# Side-chain replacements in a nanobody against a NUDIX hydrolase

The target is a NUDIX hydrolase from Actinomycetes.

Target sequence: MTDGLPLSARPRVASGALFVNDVGHVLLVKPTYKDGWDIPGGYVEPGETPIEACEREIREELGLEVHVGNLLVSDWAPSEREGDKLLFVFAGGRLSVEELDAIELQREELEFWEFHAISRFSELMPDRLARRLIAAVDALASNTTAYLEHGLLRT

Starting nanobody, numbered sequentially along the chain: QLQLVESGGGLVQAGGSLRLSCTASGSTYDMGWFRQGPGKEREFVAYISRSGGYTYYADSVKGRFTISRDNAKNTLYLQMNSLKSEDTAVYYCAALPGRLFDSEFVWGKGTRVTVSS

The predicted pose of the binder on its target:
């Protein structure tokens, strides 16, 4: 405890990238350590910005050098088990055929990558992640940024 | 799925020592110890980064407990010294199994520590 000062929120921060193809499907990755699918991304480390972390995770997980675009979603999603948590989803854009052919998965953490329609998300991931990613797709389409809490839009 | 198994709990007299272990079924990122005493909510005890270079302790245990890890063995330790009756609790290991966007901590089933006077 630091000298009686009030504690402020200290969320763990995660950043992910939304890659969408010509038909509006989202690039998902299948981790080795859980049943559901996820997007490329991960935790922001000390000394990084959320964009820097996102691009580092894409490089580590997919072997690609890409620059992400606009912020699509910020999601305040704390839990009793993890405490405070803040998640950002950035626009990853569309990967070229050459970039897709060059994907080299980080095999310690990832088994597969595939594009999937958002209609499949409820079968492929927890509801909170599905809501978060559907909101990100909607934000991309409308060129906006959505603020969420637990994957639910707060207007 | 990552699994965590705690061991080393038991009955010990106040002032004594115990060493808890937690073996993970695979590699992990951040790890920590939590505990839940009788009639209390689960509380944080100690945290260690993947490399072991950063540690953090709850005030109630600072100076008495030491967290460490051996990544070659996928094992987390908690050395508990100068135990007090207030340290009586079920101790839980927690670990972050991956660094993907929607990663959550995995928890062990706990090991019971009872400190008698």
């Amino acid at each position: 405890m630091t000298d009686g000062l009030p504690l402020s929120a200290r969320p763990r921060v995660a950043s992910g990238a939304l890659f969408v193809n010509d038909v509006g499907h989202v690039l998902l990755v299948k981790p080795t350590y859980k049943d559901g699918w996820d997007i490329p991304g991960g935790y922001v480390e000390p000394g990084e910005t959320p964009i820097e972390a996102c691009e580092r995770e894409i490089r580590e997980e997919l072997g690609l050098e890409v620059h992400v675009g606009n912020l699509l979603v910020s999601d305040w999603a704390p839990s009793e088990r993890e405490g405070d948590k803040l998640l950002f989803v950035f626009a990853g854009g569309r990967l070229s055929v050459e970039e897709l052919d060059a994907i080299e998965l980080q095999r310690e953490e990832l088994e597969f990558w595939e594009f999937h329609a958002i209609s499949r998300f409820s079968e492929l991931m927890p509801d909170r992640l599905a809501r978060r990613l559907i909101a990100a797709v909607d934000a991309l389409a409308s060129n906006t940024t959505a603020y969420l809490e637990h994957g639910l839009l707060r207007t | 799925q990552l699994q965590l198994v705690e061991s080393g709990g038991g009955l010990v007299q106040a002032g004594g020592s115990l060493r808890l272990s937690c073996t993970a079924s695979g590699s992990t990122y951040d790890m920590g110890w939590f505990r839940q005493g009788p009639g209390k909510e689960r509380e944080f005890v100690a945290y260690i980064s993947r490399s072991g270079g950063y540690t953090y302790y709850a005030d109630s245990v600072k100076g008495r407990f030491t967290i460490s890890r051996d990544n070659a063995k996928n094992t987390l330790y908690l050395q508990m010294n100068s135990l007090k009756s207030e340290d009586t609790a079920v101790y839980y290991c927690a670990a972050l199994p991956g660094r993907l966007f929607d990663s959550e901590f995995v928890w062990g089933k706990g090991t019971r520590v009872t400190v008698s006077s």

Every structure and binding effect we discuss is computed rather than measured.

Step 1. Computed against the starting binder, our first parent, D102W is negative for binding. The aspartate forms salt bridges with target K34, R128 and R132, while the tryptophan version cannot be placed reliably. A bulky, neutral ring is probably a poor substitute in this basic patch. We keep D102.

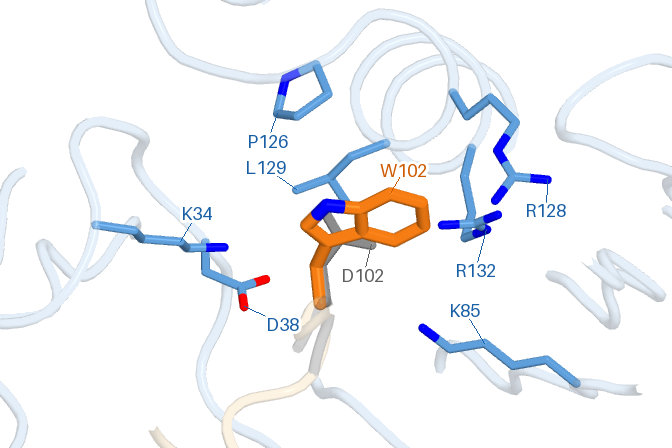
D102W near target K34, R128 and R132, with the old side chain gray, the new one orange and target residues blue. These views use one predicted model apiece and draw its polar contacts as dashes; only those that persist from model to model count as bonds in the text.

Step 2. With F101L, the complex is predicted to form about as readily as the parent's. The phenylalanine fills a largely hydrophobic target pocket that includes A14, I39, L87, F88 and V89. Leucine reaches only part of that lining, but contacts also shift elsewhere and may compensate. With no clear gain, F101 stays.

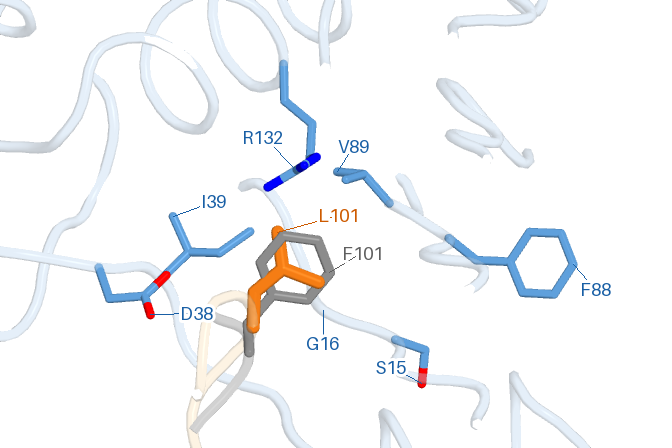
F101L among target S15, I39, F88 and V89.

Step 3. In this binder, F105E reduces predicted binding. The parent's ring rests against target E82, and the variant has no dependable pose. Putting one carboxylate beside another plausibly trades packing for repulsion, so we keep the ring.

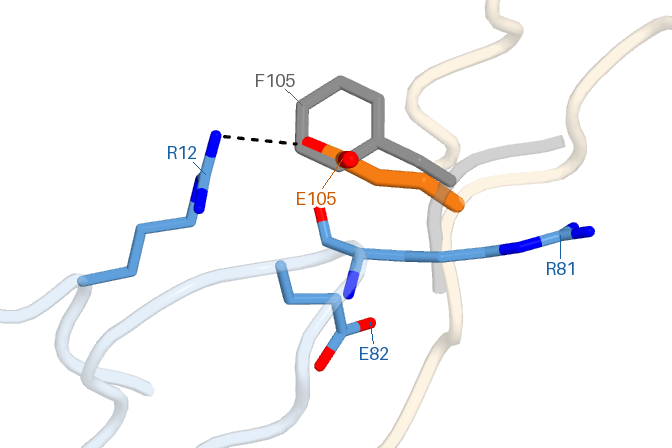
F105E with target R12, R81 and E82.

Step 4. The computed effect of D102K on binding is strongly negative. No trustworthy pose emerges, but the parent suggests a reason: lysine brings positive charge to where aspartate pairs with target K34, R128 and R132. Repulsion would explain why it fares even worse than tryptophan. The parent stands.

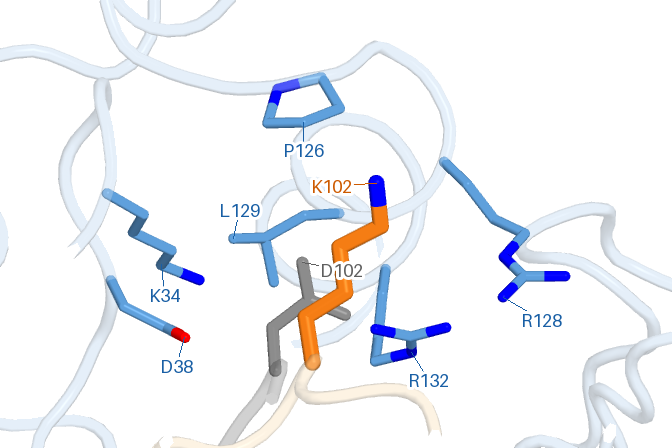
D102K near target K34, R128 and R132.

Step 5. If the binder undergoes S103T, the complex is expected to form more readily. Threonine keeps serine's hydrogen bond to target Y33 and its backbone bonds to target Y43 and K85. It also adds packing against Y33, so the extra methyl group seems useful in this pose. This becomes the parent.

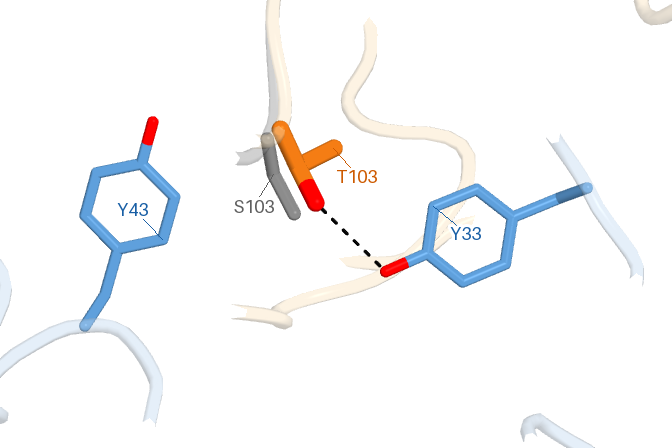
S103T beside target Y33 and Y43.

Step 6. Y47H leaves modelled binding essentially unaltered. Neither tyrosine nor histidine makes lasting contact with the target here, which fits the flat result. The parent keeps Y47.

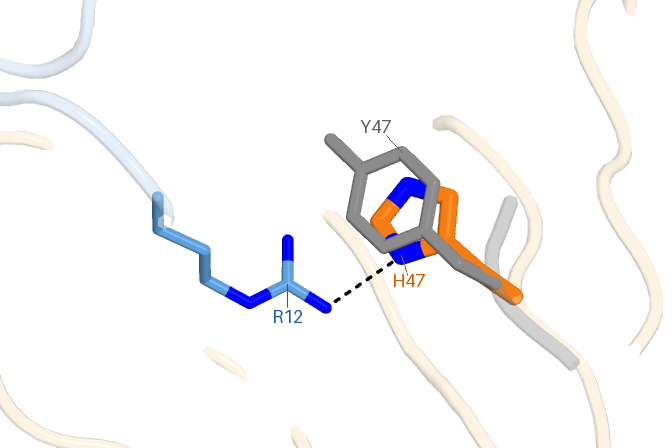
Y47H with target R12.

Step 7. Compared with the parent, L96D computes as negative for binding. Leucine lies against target Y43; aspartate gives that up for a salt bridge with target R12. Binder T103 also loses its hold on target Y33. Here the new charge pair apparently cannot repay those losses, and we retain leucine.

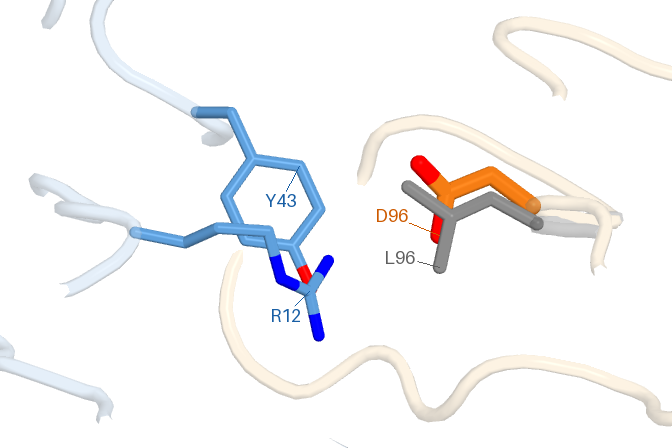
L96D with target R12 and Y43.

Step 8. With L96V, the complex is predicted to form less readily. Valine still touches target Y43, but binder D102 loses its salt bridge to target K34, and binder T103 its packing on target Y33. The shorter, branched side chain may unsettle the surrounding loop. The parent is unchanged.

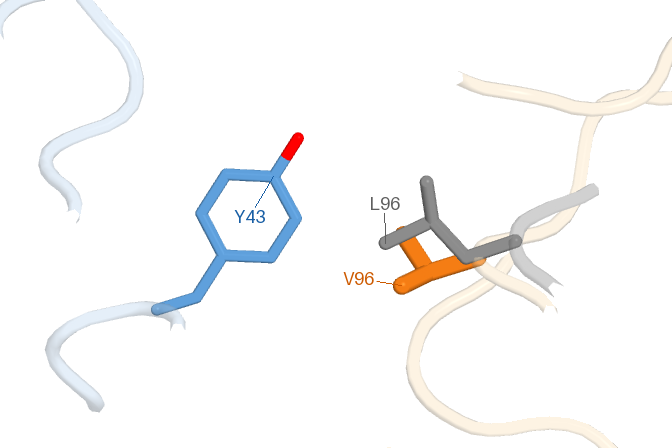
L96V beside target Y43.

Step 9. Y29R makes little difference to predicted binding. Tyrosine touches and hydrogen-bonds to target E109, whereas arginine forms salt bridges with target E60 and E109. Meanwhile, binder R99 exchanges some of its partners, so gains and losses may cancel. We stay with Y29.

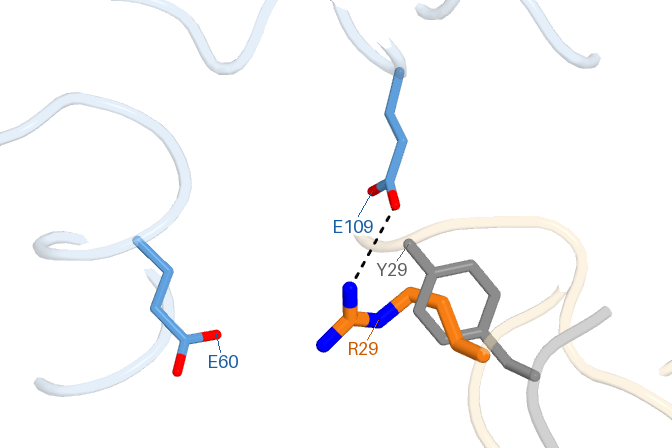
Y29R with target E60 and E109.

Step 10. Computed together, Y56W, R99K and D102Y are flat for binding. Tryptophan stays against target R10 without tyrosine's hydrogen bond. Lysine pairs with target E57 and E60 instead of E45. Binder Y102 gives up the aspartate's salt bridges, but keeps its backbone bonds and leans on target P126 and L129. The charge at 102 is thus dispensable in this combination, though we cannot tell what compensates. None of the three is carried forward.

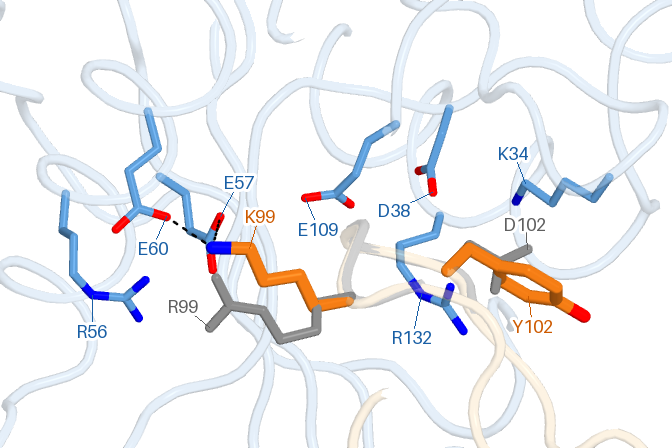
R99K and D102Y with target K34, E57, E60 and R132.

Step 11. If the binder takes R99L, the complex is expected to form less readily. The parent's arginine makes a salt bridge with target E45, and the variant's placement is uncertain. Since lysine also finds acidic partners, this position probably benefits from positive charge. R99 remains.

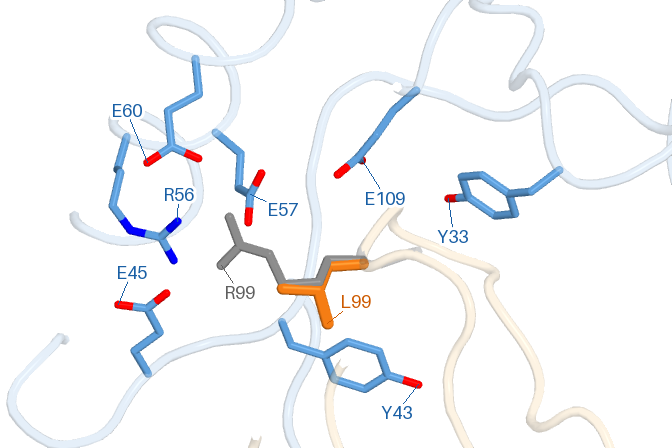
R99L near target E45, E57, E60 and E109.

Step 12. Together, Y29F, L96V and L100P sharply reduce predicted binding, leaving no reliable pose. Phenylalanine lacks the hydroxyl for bonding to target E109, and valine is already unfavorable alone. Proline constrains the backbone where leucine nestles among target P31, Y33 and L110. Any of these could contribute, and we drop the set.

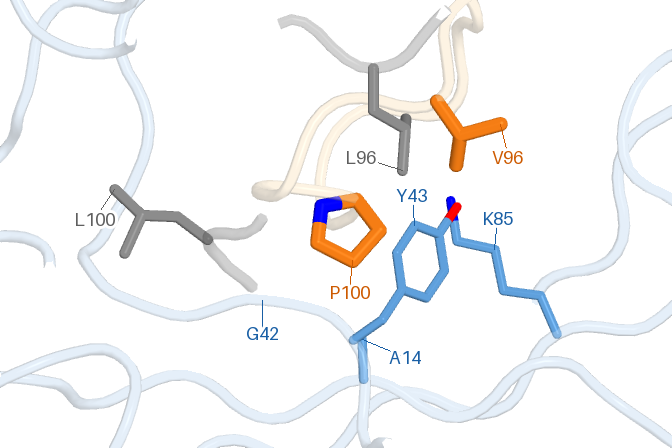
L100P and L96V near target A14, G42, Y43 and K85, with the old binder laid onto the new pose.

Step 13. Against the parent, Y47H, L96D and L100Y together compute as positive for binding. The pose shifts, and histidine now grazes target E82 and G83. Aspartate pairs with target R12 and this time also touches and hydrogen-bonds to target Y43. Tyrosine retains leucine's contact with target P31 and L110 and bonds to the target backbone at Y33 and E109. Alone, Y47H is neutral and L96D unfavorable, while L100Y is untested, so credit belongs to the combination. It becomes the parent.

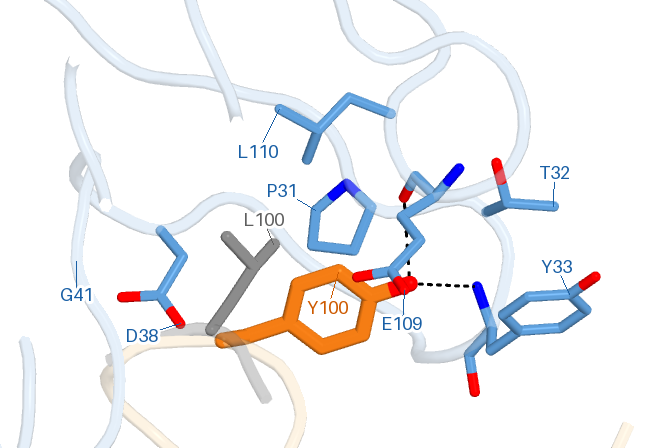
L100Y among target P31, Y33, E109 and L110.

Step 14. With T103S, the complex is predicted to form far more readily. In the shifted parent, threonine has only a backbone bond to target K85, and its contact with target Y33 is gone. Serine keeps that bond and settles against target Y43, while binder F44 and H47 gain packing along target R81 to G83. The once helpful methyl group may now be in the way. We carry serine forward.

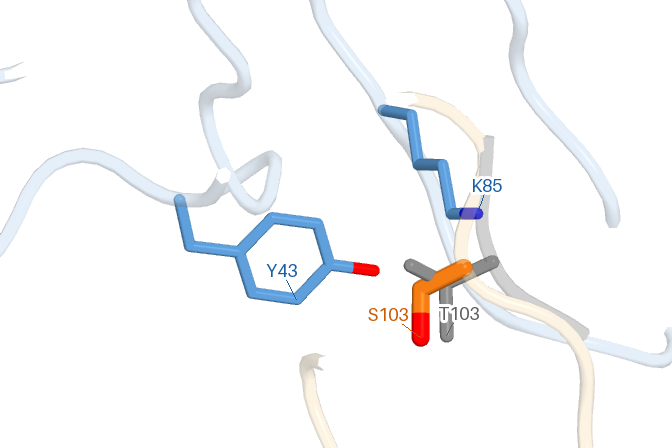
T103S beside target Y43 and K85.

Step 15. In this binder, G53F does not appreciably alter modelled binding. Glycine only brushes target T2 and L7, and phenylalanine finds no stable partner, so its bulk seems to go unused. We keep glycine.

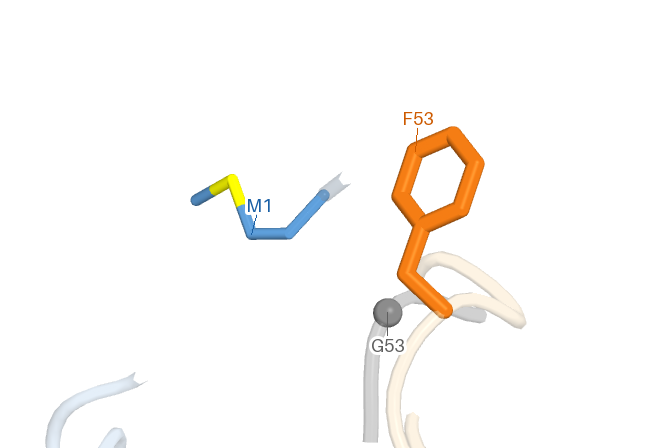
G53F with target M1.

Step 16. The computed effect of E104V on binding is strongly negative. Glutamate lies against target K34, whereas valine only skims target E82 and R128. Losing negative charge near a lysine may matter, but the contacts do not explain so large a drop. E104 stays.

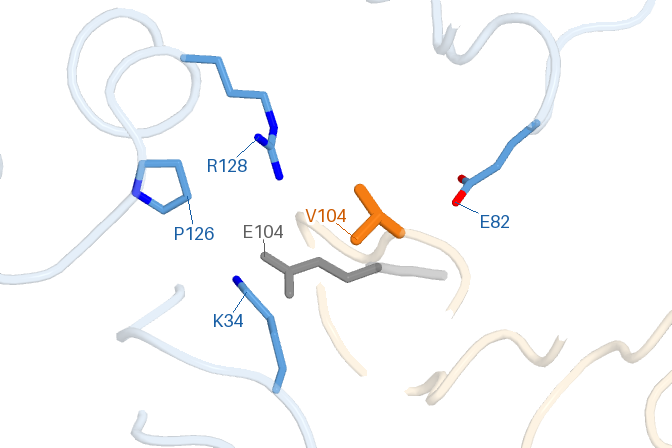
E104V with target K34, E82 and R128.

Step 17. After G53S, the complex is expected to form about as readily. Glycine's faint contact with target T2 and L7 gives way to serine's faint contact with target R10, suggesting a peripheral position. The parent is retained.

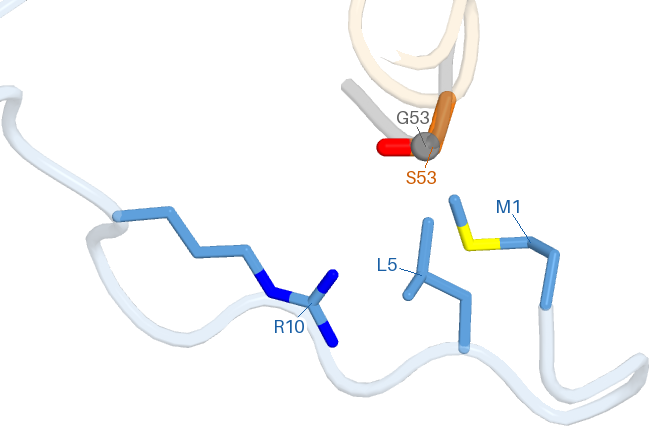
G53S with target M1, L5 and R10.

The best design overall comes from step 14 and is predicted to bind far better than the start, with a confidently modelled interface. It carries Y47H, L96D and L100Y, with position 103 back to serine.

Final sequence: QLQLVESGGGLVQAGGSLRLSCTASGSTYDMGWFRQGPGKEREFVAHISRSGGYTYYADSVKGRFTISRDNAKNTLYLQMNSLKSEDTAVYYCAADPGRYFDSEFVWGKGTRVTVSS

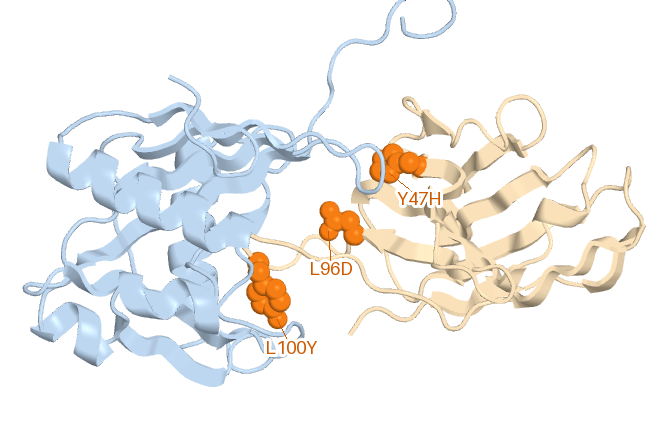
The final complex, with the target pale blue, the binder pale orange and the side chains changed by Y47H, L96D and L100Y as orange spheres.

So what does this target want? The predictions favor an interface carried by binder residues 96 to 105. Position 101 takes a hydrophobic side chain, phenylalanine or leucine, in the pocket around target I39 and L87. Position 99 suits a positive charge near the target's glutamates. Binder D102 and E104 suit the basic region around target K34, although tyrosine at 102 is tolerated in one combination. Binder D96, facing target R12 and Y43, is favored together with H47 and Y100, and in that pose serine beats threonine at 103.

The predictions argue against lysine or tryptophan at binder position 102, leucine at 99, valine at 96 or 104, and glutamate at 105 beside target E82. They also favor rechecking a replacement whenever the pose moves, because the same side chain can help in one setting and hinder in another.